Designing a minibinder against dihydroneopterin aldolase

An exposed beta strand poses a mixed chemical problem. Its backbone offers hydrogen bonds, but water can satisfy those too, so a binder must also suit the side chains around it. On this dihydroneopterin aldolase from Alphaproteobacteria, that means nonpolar residues bordered by both acids and bases.

Target sequence: MKTGNALRISEIPHSGIHFEEMTVSLRDHVLSAMIGIHDHEQLAEQRIRVNLELSRLCPVTDHEPERNTFGIDSLADLVEAIVGEGHTNLVESLAEKIAACCLDIPLSKSVRVRVEKLDIIEDAASVGIEIERRNEMEMTQ

Starting minibinder, 65 residues: MPRSPRDIRIFLRLPSGARITPRRFAELFDVLIAEARAVSDPAEIRLEIINSDGDVLAQRVLRRQ

Modelled complex:
Amino acid sequence: MKTGNALRISEIPHSGIHFEEMTVSLRDHVLSAMIGIHDHEQLAEQRIRVNLELSRLCPVTDHEPERNTFGIDSLADLVEAIVGEGHTNLVESLAEKIAACCLDIPLSKSVRVRVEKLDIIEDAASVGIEIERRNEMEMTQ
Amino acid sequence: MPRSPRDIRIFLRLPSGARITPRRFAELFDVLIAEARAVSDPAEIRLEIINSDGDVLAQRVLRRQ
């Protein structure tokens, strides 16, 4: 039995769109990439580790919202496609391109991208770049 | 933790229990700083050395002149 909520629909008379923030994360995704680092970008296959946190605004309607979470598999596919495109990627360029592609996903609010190189130094676990980028989205009438 | 939209954090993560010399890391930071300036021209670059748990052991902030 559902009381109160049935009348809630009739008590929201305006046609405004309601949004909920959803976050999808890709954690510790390791892949091989052709990355240059110095000496005129001498390229070598190196392992990288990518971490993403993507925040999206998802519209809420009277219909049951589709459980299209844009889940981890979608983020992993995106990263792999971007890495597979280039053979001259710089770590900063890779991070920025990943962020830009994430922000092109509809209703994306912000993304945090961390890219680490895992094979760079004998005495280090990694060297990395982290950025956070935002769309300037407004919900105005 | 508010950041400028164009700021970058560059970090070196140490393995557990590792000891390091900063000479090698300075070269890597210089390369990454130059790449960041060429790619996105950030207003602020935060350089960090972190342990395996992510704790900051040392940091330095560079700002655009």

The binder's first strand pairs with the target strand along A125 to E130, while its first helix reaches target I121, L90 and E92. All structures and binding outcomes here come from computation, not experiment. Each trial modifies the parent, meaning the best design so far.

Trial 1, F11T+E35D, lowers predicted affinity. Binder strand residue F11 lies against target R114, E116, G128 and I129, whereas threonine keeps only the backbone hydrogen bond to G128. On the helix, the shorter D35 no longer reaches target L90 and E92. Either loss of packing could be responsible.

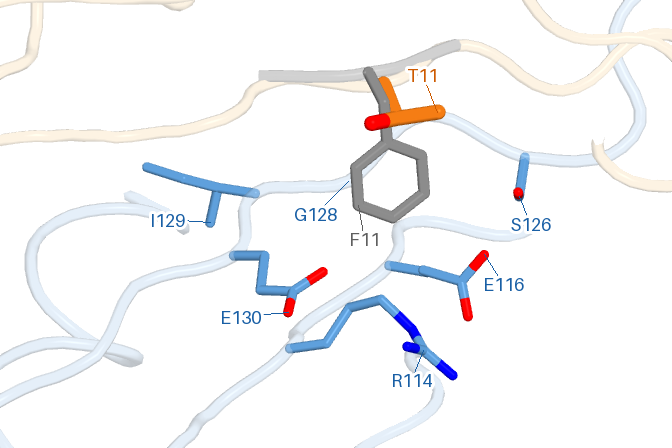
F11T near target R114, E116, G128 and I129, with the old side chain gray, the new one orange and target residues blue. The close-ups each come from a single predicted structure, whose polar contacts are dashed; only those that persist from model to model count as bonds in the text.

Trial 2 makes R13H, which is predicted to be neutral and is not kept. This strand position loses its salt bridge to target E116 and its contacts with A125, but still pairs with S126. It also stops holding a positive charge near target R49 and R114, which may offset the losses.

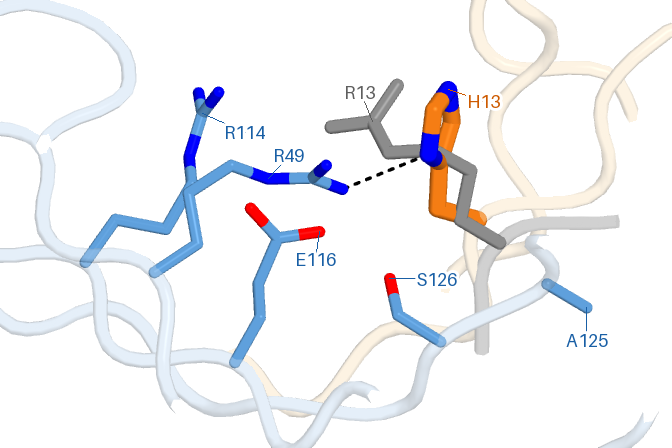
R13H beside target R49, R114, E116 and S126.

With I8N+F11N in trial 3, the design is less likely to bind, by the model. Binder position 8 trades packing against target I129 and I131 for a hydrogen bond to R133, N11 retains just its backbone bond, and the binder shifts. The new polar contacts apparently cannot replace the nonpolar surface these two strand residues supplied.

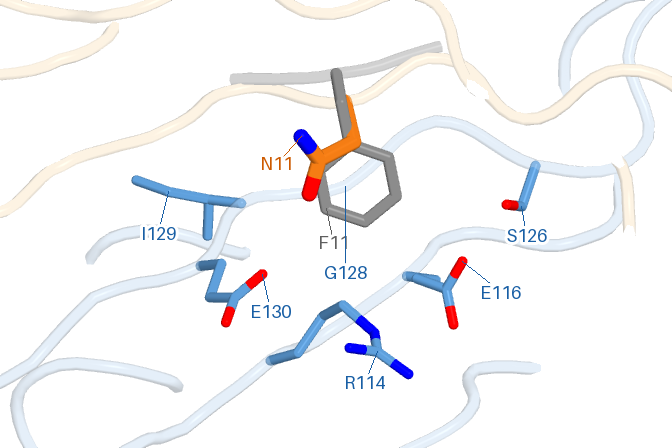
F11N with target R114, E116, G128 and I129.

Trial 4, R3Q+F11A, is predicted to destabilize the complex severely. The binder can no longer be placed reliably, so there are no new contacts to read. Its loop residue R3 has no consistent partner in the parent, making removal of the F11 ring the likelier cause, though the pair does not isolate it.

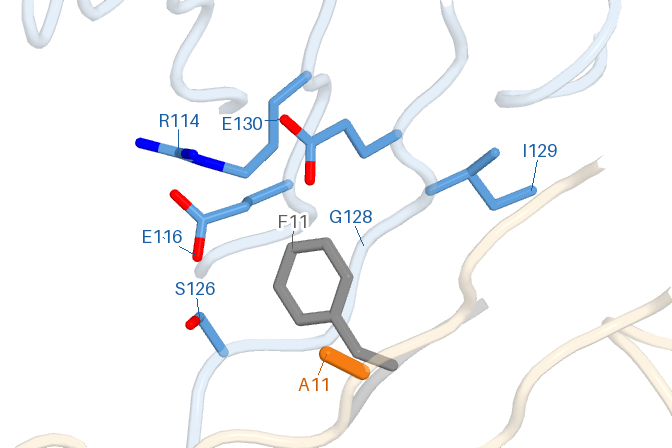
F11A against target R114, E116, G128 and I129.

In trial 5, L12N+S40L, predicted affinity falls sharply. Again no dependable pose emerges. In the parent, strand residue L12 rests on target A124 and V127, while loop residue S40 only grazes target E96 and R133. An amide probably suits that nonpolar patch poorly, but the added bulk at 40 may contribute.

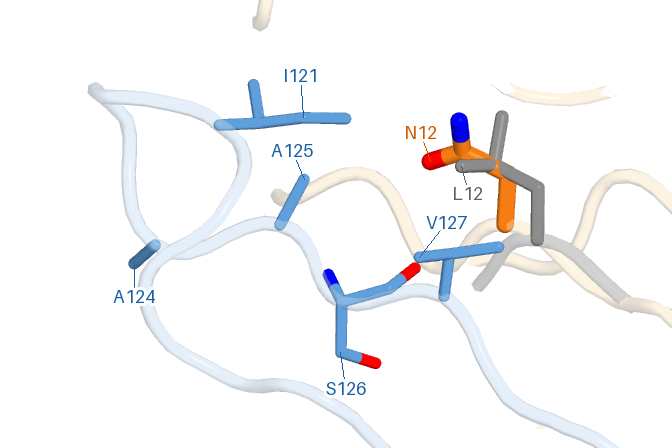
L12N near target I121, A124 and V127.

Trial 6 makes M1S, and predicted affinity rises. Neither residue at the binder's N terminus holds a steady contact with the target, so the contacts do not explain the gain. This design becomes the parent.

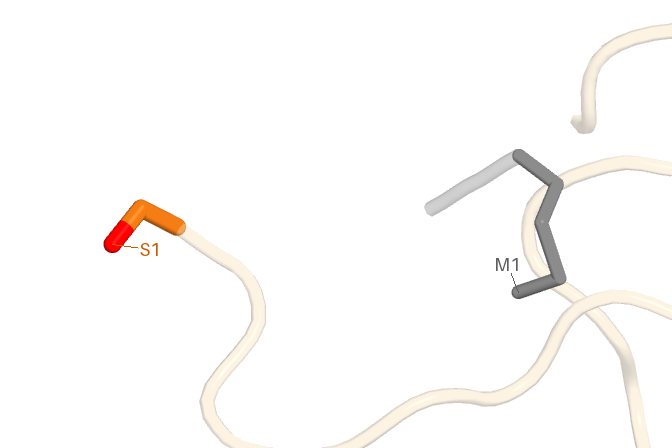
M1S, with the old binder overlaid on the new pose and no target residue close enough to draw.

Trial 7, R6F+E35Y, leaves predicted affinity about level. Binder loop position 6 loses a marginal contact with target R133. On the helix, tyrosine removes an acid from beside target E92 and lies against V91 and V127 instead of L90. Binder D7 loses its hydrogen bond to target R133, so gains and losses may cancel. The parent stays.

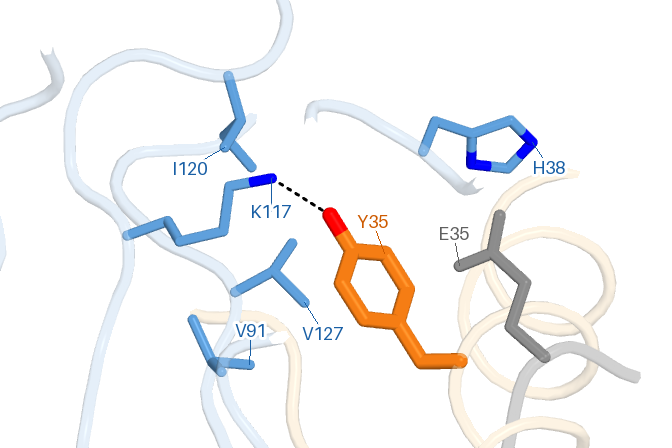
E35Y near target V91, K117 and V127, with the old binder overlaid on the new pose.

For trial 8, F11M+L14A, the prediction is neutral. Methionine keeps the backbone bond to target G128 and lies against R114 and E130, suggesting that a long nonpolar chain can stand in for the ring. Binder strand residue L14 hardly meets the target, so trimming it plausibly costs little. Neither change is kept.

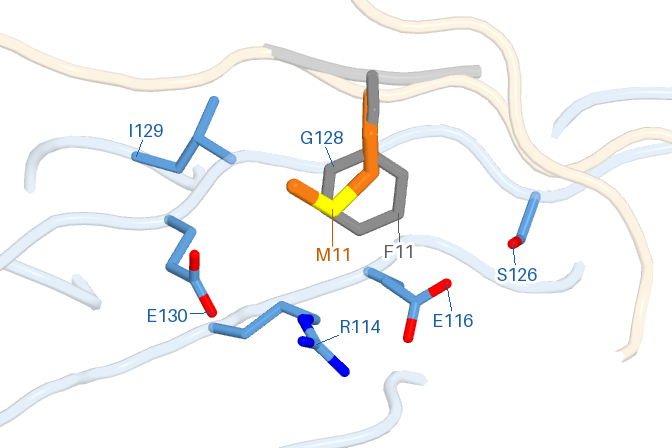
F11M beside target R114, G128 and E130.

Trial 9, L12P+R19E, makes binding far less likely, by the model, and yields no trustworthy pose. Proline replaces a leucine that touches target A124, and its missing amide hydrogen may also disturb the strand. The charge reversal at binder loop position 19, near target D123, could add repulsion.

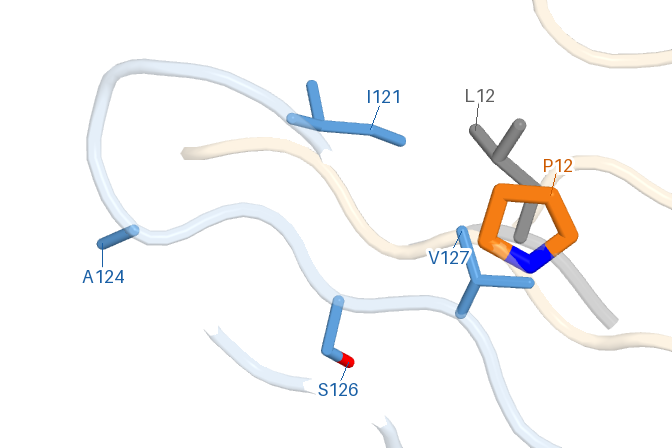
L12P with target I121, A124 and V127.

Predicted affinity holds roughly steady in trial 10, D7W+R13S. On the binder strand, W7 adds packing against target I131 and E132 and preserves the backbone hydrogen bond to R133. S13 gives up target E116 and A125 but still pairs with S126. As with histidine, the salt bridge seems dispensable, although tryptophan could be compensating here. The parent is unchanged.

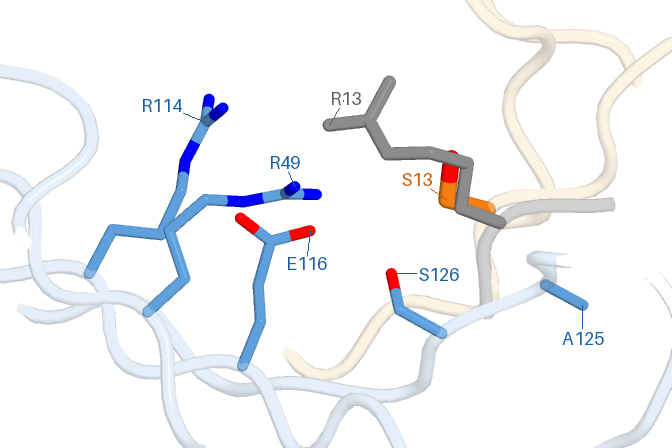
R13S near target E116, A125 and S126.

Trial 11, V39H, is predicted to be deleterious. This binder loop position still sits against target L90 and E92 and even gains a hydrogen bond to S93, so the contacts offer no clear cause. Perhaps partly burying a polar ring costs more than the new bond returns.

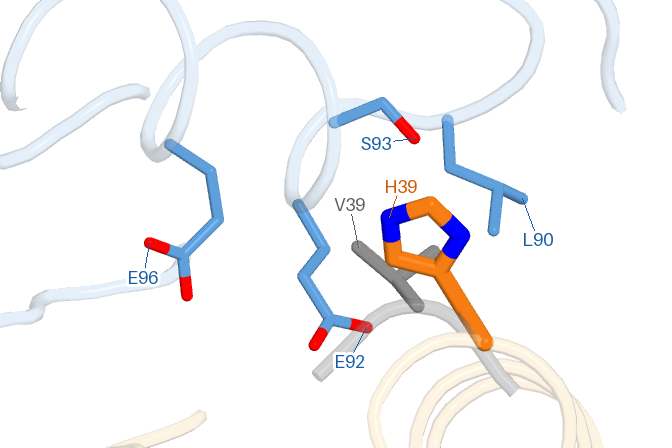
V39H among target L90, E92 and S93.

Trial 12 combines R13K+V39L and is about as likely to bind as the parent, by the model. Lysine preserves the salt bridge to target E116 and the backbone pairing. Leucine keeps contact with target E92 but not L90, while binder E35 finds target K117. Position 39 may accept an aliphatic chain more readily than histidine. The pair is not carried forward.

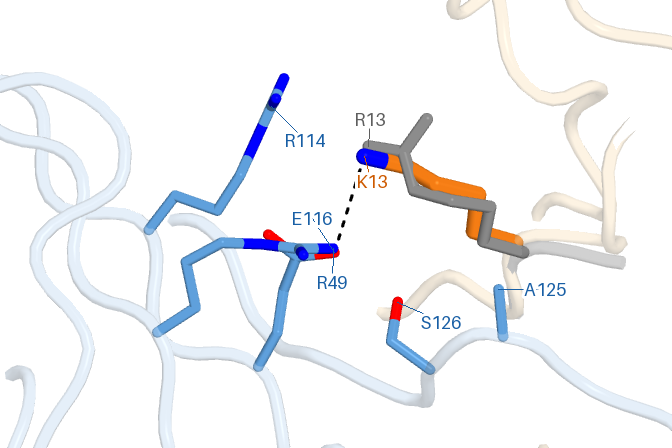
R13K beside target R49, R114 and E116.

Trial 13, P15K+A38R, is predicted to stabilize the complex. In the loop after the binder strand, K15 keeps proline's contacts with target A124 and A125 and adds packing and a backbone hydrogen bond with D123. Binder A18 also settles against that aspartate, while helix residue R38 only brushes target H40 and L90. Replacing proline plausibly extends the backbone pairing, but neither change is tested alone. Both enter the parent.

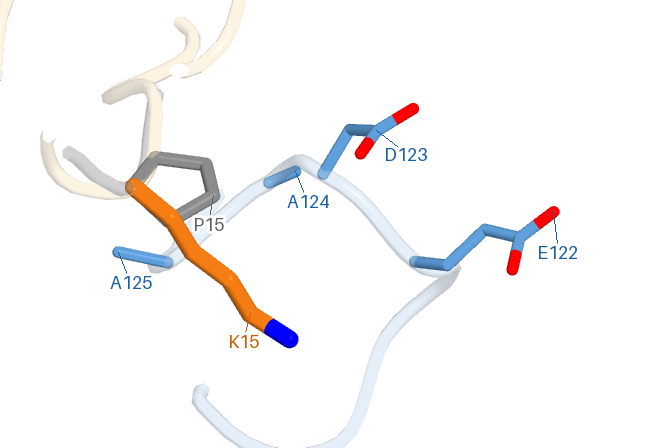
P15K alongside target E122, D123, A124 and A125.

With L28F+L32I in trial 14, predicted affinity falls. Both binder helix positions face target V127. F28 adds contact with target I121, and I32 remains as peripheral as the leucine was. No lost contact explains the result, though the altered shapes might fit less well between helix and strand.

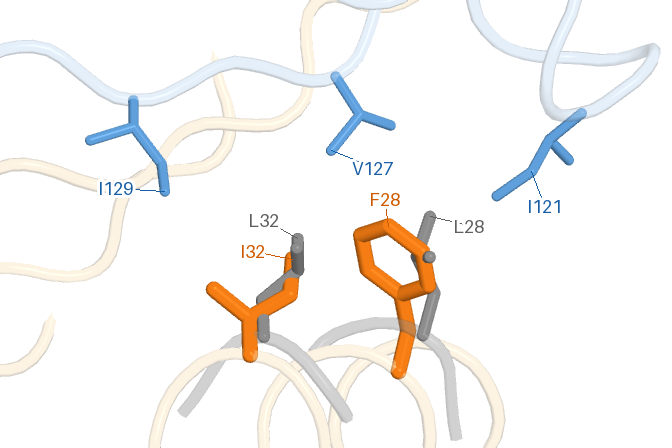
L28F+L32I near target I121, V127 and I129.

Trial 15, A18I+D41N, is predicted to be beneficial and becomes the parent. The two binder loop positions explain little directly: I18 has less contact with target D123 than alanine did, and position 41 has no regular partner before or after. The effect may be indirect, since binder L12 gains packing with target V127, binder V31 meets target I121, and binder E35 exchanges target L90 for a salt bridge to K117.

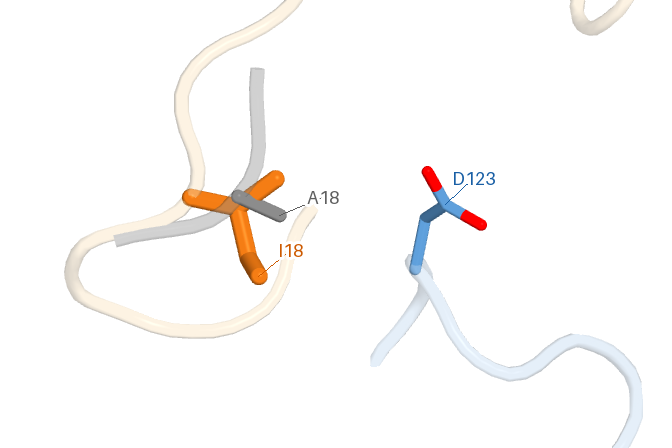
A18I next to target D123.

Trial 16, P2N+D7E, has little effect on predicted affinity and is set aside. Binder position 2 still makes no lasting target contact. Position 7 bonds to target R133 through the backbone, which presumably makes the length of its acidic side chain unimportant.

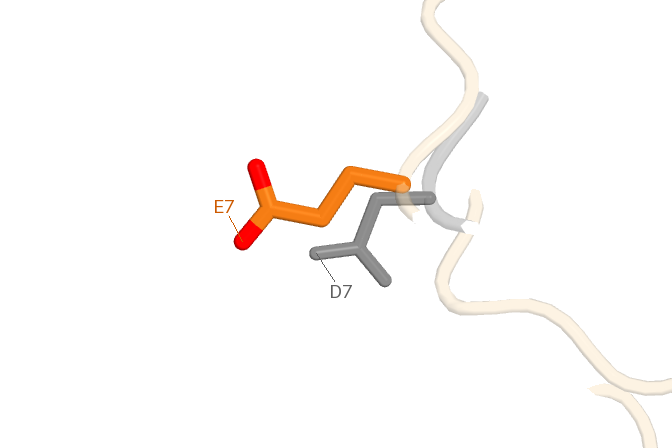
D7E, with no target residue close enough to draw.

In trial 17, F11P is predicted to destabilize the complex. Proline retains a backbone bond to target G128 and contact with I129 but cannot reach R114 or E116. Binder I10 and R13 also lose packing, against target I129 and A125 respectively. This single change implicates position 11 directly, though lost surface and strand distortion could both matter.

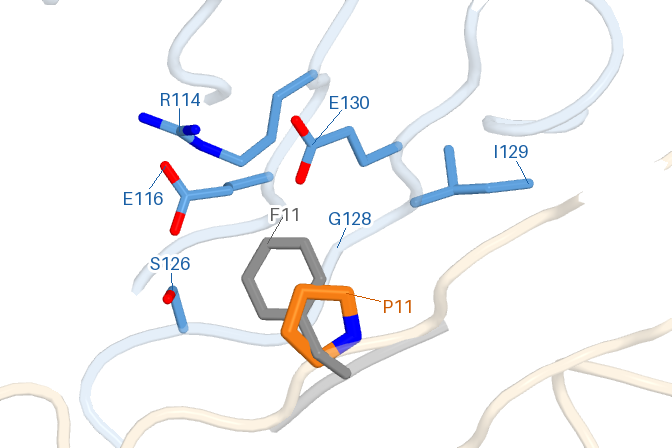
F11P with target R114, E116, G128 and I129.

Trial 18 introduces A26D, with a neutral prediction. This binder helix position engages the target in neither form, which probably explains why it tolerates a charge. The parent keeps alanine.

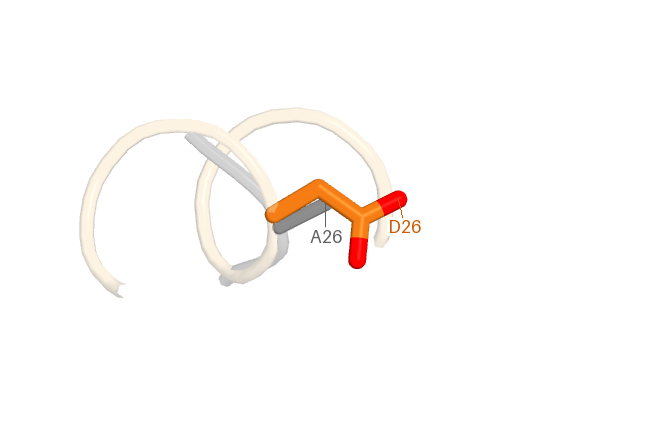
A26D, with no target residue within drawing range.

Trial 19, I8A, leaves predicted affinity essentially unchanged and is not adopted. Alanine still touches target I129 but loses I131, and binder V31 loses contact with target I121. A large side chain therefore seems unnecessary at this strand position.

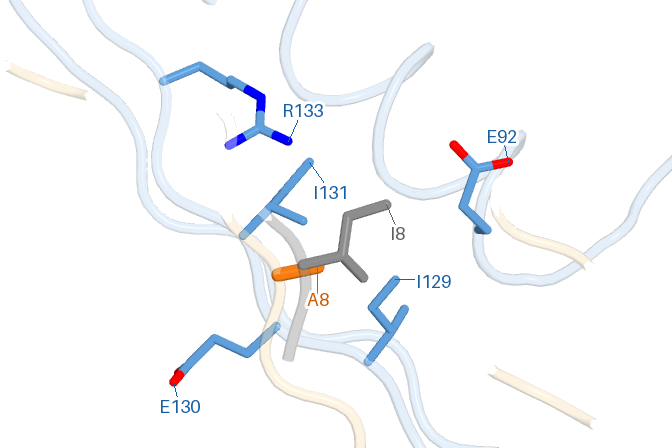
I8A near target I129, I131 and R133.

The best design overall comes from trial 15 and carries M1S+P15K+A18I+A38R+D41N. Its predicted affinity is far above that of the start, and its interface is modelled with confidence.

Final sequence: SPRSPRDIRIFLRLKSGIRITPRRFAELFDVLIAEARRVSNPAEIRLEIINSDGDVLAQRVLRRQ

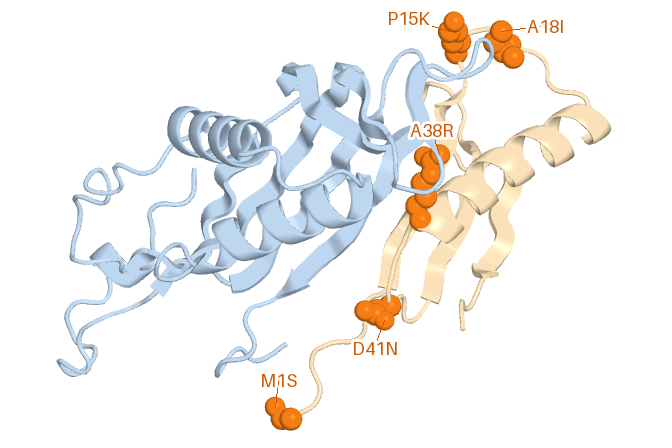
The final complex, with the target pale blue, the binder pale orange and side chains that differ from the start as orange spheres.

For this target, the predictions favor a binder strand whose backbone pairs at positions 9, 11 and 13 with target E130, G128, S126 and A125. They favor a large nonpolar side chain at 11, phenylalanine or apparently methionine, reaching target R114, and leucine at 12 over target A124 and V127. Binder I8 and I10 cover target I129, although alanine suffices at 8, and positions 7 and 13 accept varied side chains.

Around that strand, the favored design has lysine at 15 continuing the pairing to target D123, an aliphatic residue at 39 against target E92, and salt bridges from binder R9, R24 and E35 to target E130, D123 and K117 respectively. The predictions argue against proline at 11 and histidine at 39. On the less direct evidence of paired changes, they also disfavor small or polar residues at 11, asparagine or proline at 12, and phenylalanine at 28 together with isoleucine at 32.